# Designing a nanobody against ribonuclease H

The target is ribonuclease H from Panagrolaimus sp. JU765.

Target sequence: MPIFRNRRGRLVGTVWTDGCCYRNGSGNPKAGYGTYWGDEHYLNSYGPLPSSNATNNRAELYAVYYAINQAIDEGVKYLRIRTDSAYVKNIFTDWIYYWENNGWKNARGHPVKNQRLIKEIMELIDEHIDVDFIHILRDSEKENSEADTLAKMGAKQY

Starting nanobody, numbered sequentially rather than by an antibody scheme: QVQLQESGGGLVQAGGSLRLSCKASGITVSDYVMTWYRQAPGKERELVALILRSGTTLTVDSVKGRFTISRDNVQNTVYLEMNNLKPEDTAVYYCNAWDPDTNTDYWGQGTQVTVSS

All structures and binding outcomes here are computed predictions, not measurements.

## D101R

The mutation D101R, in the binder's CDR3 loop, is predicted to weaken binding greatly. D101 only grazes target K152, and with arginine there the nanobody cannot be placed reliably. Turning a negative charge positive beside a lysine may cause repulsion, though no contact confirms this. The starting design remains the reference, the best design so far.

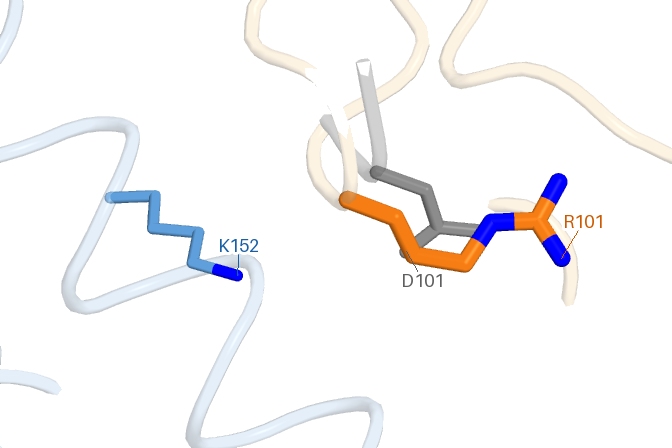
D101R beside target K152, with the old side chain in gray, the new one in orange and the target in blue. In every panel, a dashed line is a polar contact in that particular model; the description keeps to bonds found in a majority of the models.

## V33P/L50F/T57S

This variant is predicted to bind more tightly and becomes the reference. In CDR2, L50 rests against target M153 alone, whereas F50 also reaches Y46 and L150. The larger aromatic side chain plausibly covers this hydrophobic patch better.

S57 keeps a hydrogen bond to target E40 but loses the backbone one that T57 makes, and P33 in CDR1, like the valine it replaces, has little contact. Elsewhere, binder L52 gains packing against target L150, and binder R53 a hydrogen bond to target T149. Because the mutations arrive together, this comparison cannot credit any one of them.

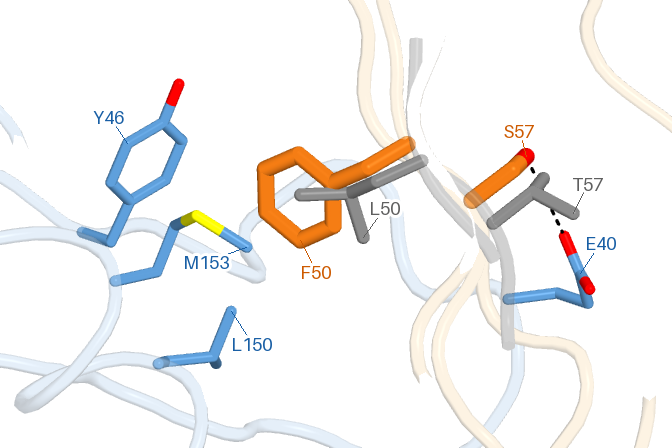
L50F and T57S with target E40, Y46, L150 and M153.

## S57R

S57R is expected to help, and it is carried forward. The serine's hydrogen bond to E40, in a target loop, becomes a salt bridge. Arginine's long, positively charged side chain is a natural partner for a carboxylate, which probably explains the gain.

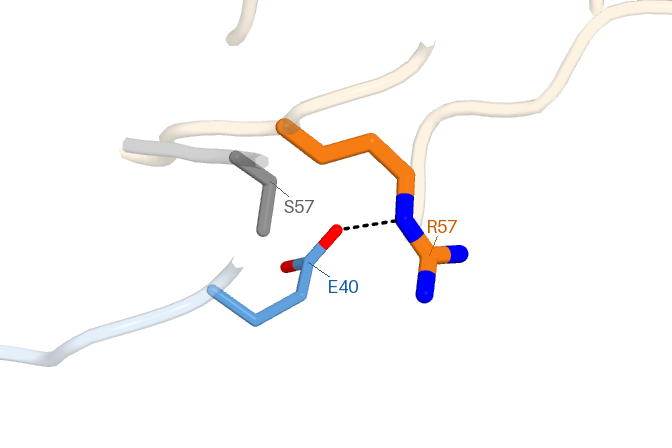
S57R next to target E40.

## R57Y

With R57Y, the nanobody is predicted to bind more weakly. Tyrosine lies against target E40 but has no charge to offer it, and that packing appears to be a poor substitute for the salt bridge. The reference keeps R57.

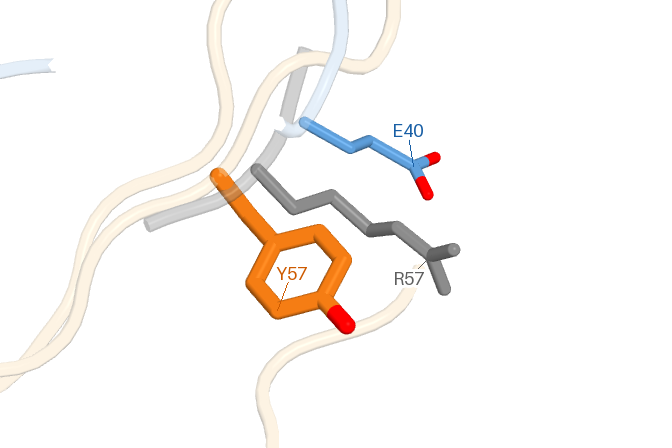
R57Y next to target E40.

## S54T

The S54T variant is less likely to bind, by the model, and is set aside. Both serine and threonine at this CDR2 position form a hydrogen bond to E146 on a target helix, and threonine adds packing against it. The contacts do not explain the decline, but they show that extra contact need not mean a better design.

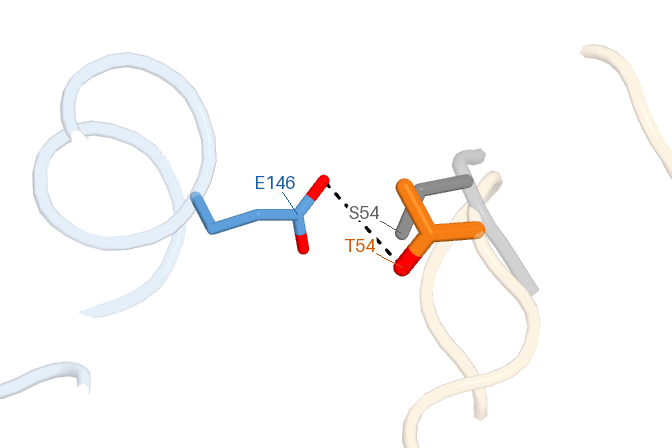
S54T beside target E146.

## G55D/L58T/P100W

Together, these mutations are expected to hurt badly, and none is kept. In the reference, binder G55 brushes target E40, binder L58 sits against target N44, Y46 and L150, and binder P100 makes a backbone hydrogen bond to target Y22.

The variant has no dependable bound structure, so explanations are tentative. Aspartate may be repelled by E40, threonine offers less hydrophobic surface than leucine, and tryptophan replaces a compact, rigid residue in CDR3 with a very bulky one.

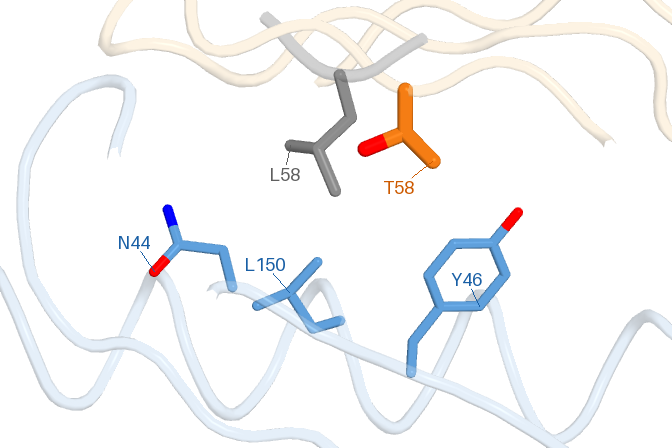
L58T with target N44, Y46 and L150.

## W98M

W98M is predicted to strengthen binding and joins the reference. The CDR3 tryptophan lies against target K152, M153 and K156, while methionine contacts T149 and K152 on the same helical stretch. New packing appears elsewhere: binder P33 against target T149, framework L47 against target Y46, and binder L52 against target E146. A slimmer, more flexible side chain may let the rest of the binding face settle closer.

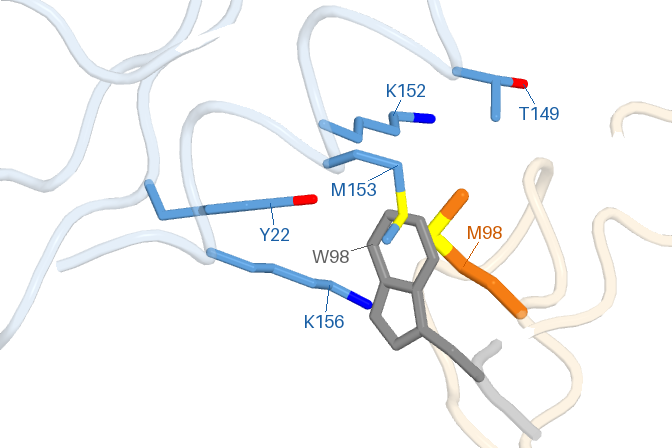
W98M with target Y22, T149, K152, M153 and K156.

## L52Y

By the model, L52Y makes the nanobody far less likely to bind. L52 in CDR2 nestles among target Y36, E146, T149 and L150, and with tyrosine no convincing complex emerges. A site this closely surrounded probably lacks room for a rigid ring and its hydroxyl. Leucine stays.

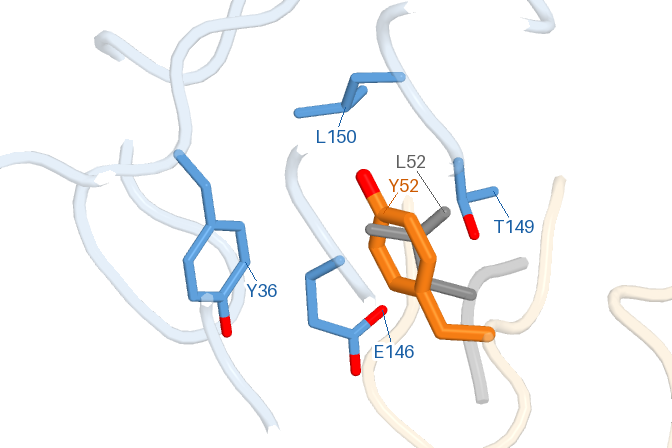
L52Y among target Y36, E146, T149 and L150.

## R53Y/G55D/N103R

This combination is predicted to bind much more weakly, leaving the reference unchanged. Y53 exchanges the arginine's hydrogen bond to target T149 for packing against S145 and E146 and a backbone hydrogen bond to E146. D55, like glycine, hardly contacts target D39 and E40, but it brings a negative charge near them.

R103 still lies against target Y22, yet loses the asparagine's hydrogen bond and puts a positive charge close to target K152. Binder S54 and M98 also lose packing against target E146 and T149, respectively. Like charges and lost hydrogen bonds are plausible causes, but their shares cannot be separated.

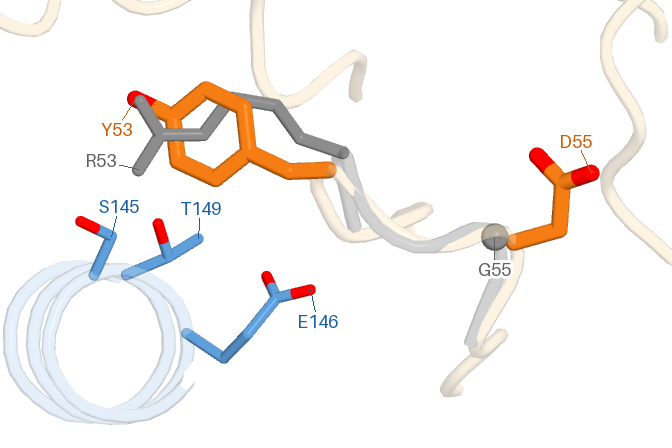
R53Y and G55D with target S145, E146 and T149.

## R57T

R57T is expected to hurt and is not adopted. The short, neutral threonine scarcely reaches target E40, and the salt bridge disappears. Serine, tyrosine and threonine all fare worse than arginine here, which suggests that the position benefits from positive charge combined with reach.

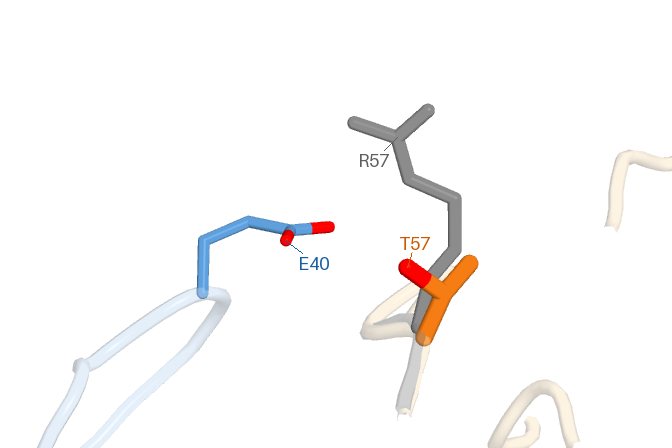
R57T next to target E40.

## N103V

The mutation N103V is predicted to weaken binding, so asparagine remains. N103 in CDR3 both leans on target Y22 and forms a hydrogen bond to it, whereas valine makes no lasting contact with the target. Binder M98 also shifts its packing from target T149 to K156. Valine's side chain cannot form hydrogen bonds, and losing the hold on Y22 may contribute to the decline.

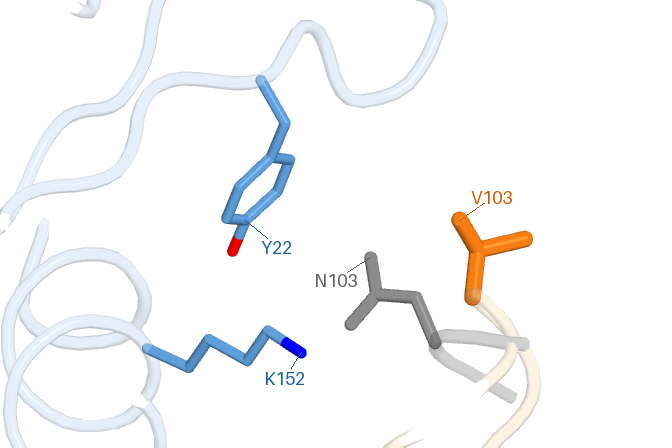
N103V with target Y22 and K152.

## R53Y/S54W/T56R

This variant is far less likely to bind, by the model, and is discarded. It replaces a run of CDR2 residues that form hydrogen bonds: R53 to target T149, S54 to target E146, and T56 to target D39 and the backbone of E40. Its placement on the target is too uncertain to read new contacts. Large side chains in place of serine and threonine may both disrupt those bonds and crowd the interface.

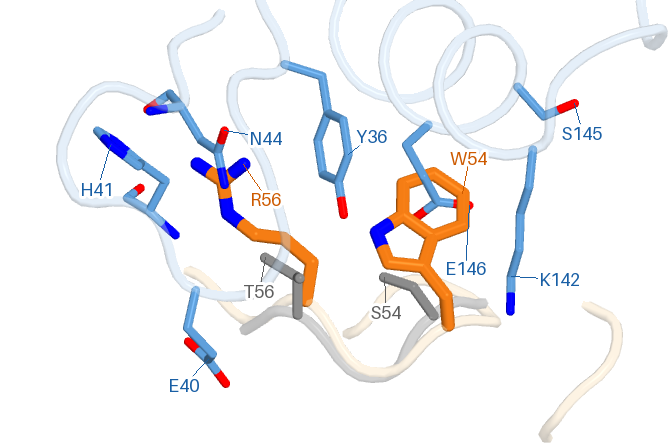
T56R and S54W, with the variant laid onto the reference's pose, near target Y36, E40, H41, N44, K142, S145 and E146.

## F50I/R53K/G55D

These mutations are predicted to weaken binding sharply, and the reference stands. No trustworthy binding arrangement is found. Isoleucine may fail to span target Y46, L150 and M153 as F50 does, and lysine may miss the hydrogen bond from R53 to target T149. Aspartate again replaces a glycine near acidic target D39 and E40. Every variant containing G55D does very poorly, but each carries other mutations too, so its own effect is unknown.

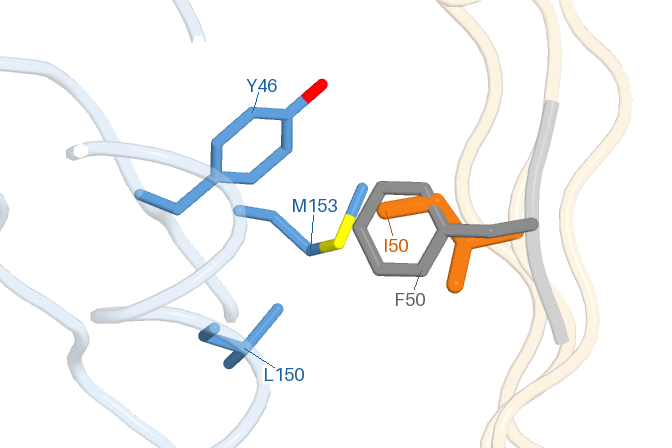
F50I with target Y46, L150 and M153.

## F50L

Restoring the starting leucine with F50L is expected to hurt a great deal. Leucine keeps contact with target Y46 but loses L150 and M153. Binder L58 gains packing against target N44, while binder S54 loses its packing against target E146. This variant isolates position 50 and supports the inference that, in the current reference, covering the whole hydrophobic patch matters. F50 is retained.

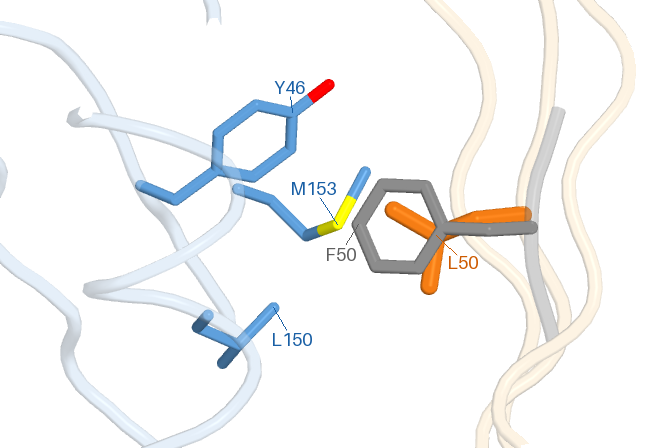
F50L with target Y46, L150 and M153.

## F50H

The F50H variant is predicted to bind far more weakly and is also dropped. Where phenylalanine bridges target Y46, L150 and M153, histidine yields no well-defined complex. Its ring is aromatic but smaller and more polar, so the patch seems to need size and hydrophobicity as well as a flat shape.

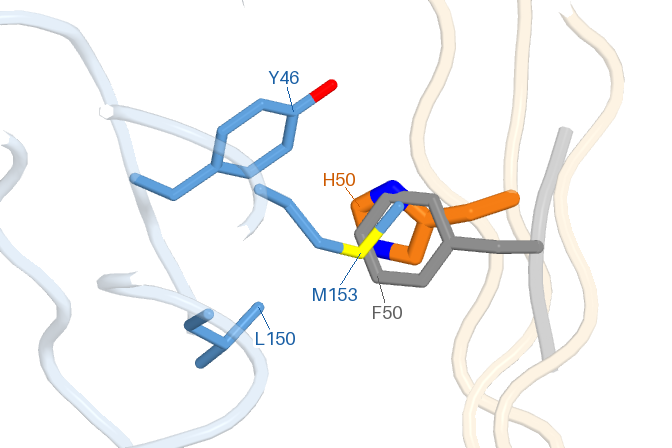
F50H with target Y46, L150 and M153.

## S54A/L58I/N103T

This combination is predicted to leave binding about the same, and it does not replace the reference. A54 rests against target E146 without a hydrogen bond, I58 only skims target Y46 and L150, and T103 loses the hold on target Y22. Binder L52 also loses packing against target L150, and binder M98 shifts from target T149 to K156.

Meanwhile, binder T56 and R57 gain backbone hydrogen bonds to target D39 and E40, respectively, which may offset the losses. The hydrogen bonds from S54 and N103 therefore appear dispensable, at least in this combination.

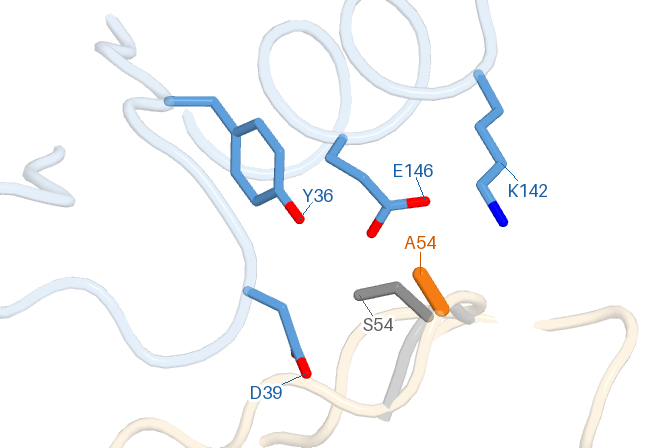
S54A with target Y36, D39, K142 and E146.

## The resulting design: V33P/L50F/T57R/W98M

The best design overall carries V33P/L50F/T57R/W98M. It is predicted to bind much more tightly than the starting nanobody, with moderate confidence in the modelled interface.

Final sequence: QVQLQESGGGLVQAGGSLRLSCKASGITVSDYPMTWYRQAPGKERELVAFILRSGTRLTVDSVKGRFTISRDNVQNTVYLEMNNLKPEDTAVYYCNAMDPDTNTDYWGQGTQVTVSS

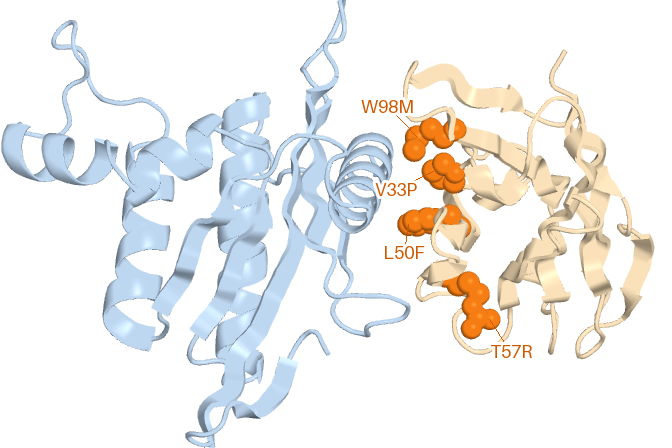
The whole final complex, with the target in pale blue, the binder in pale orange and side chains that differ from the start as orange spheres.

## What this target wants from a binder

The predictions favor a hydrophobic center built mainly from CDR2. Phenylalanine at binder position 50 spans target Y46, L150 and M153, and leucine at 52 fits among target Y36, E146, T149 and L150. Binder L47, L58 and P33 extend this packing, and at 98 a flexible methionine is preferred to tryptophan.

Around that center, they favor complementary charges and hydrogen bonds. Arginine at binder position 57 pairs with target E40, and binder D105, which is never varied, pairs with target K156. Binder R53, S54, T56 and N103 form hydrogen bonds to target T149, E146, D39 and Y22, respectively, although those from 54 and 103 can apparently be traded for others.

The predictions argue against leucine or histidine at binder position 50, tyrosine at 52, the neutral residues tried at 57, and the single mutations S54T and N103V. They also suggest avoiding arginine near target K152, as in D101R. With less certainty, since the evidence comes from combined mutations, they disfavor an acidic residue at binder position 55 and bulky side chains at 54 and 56.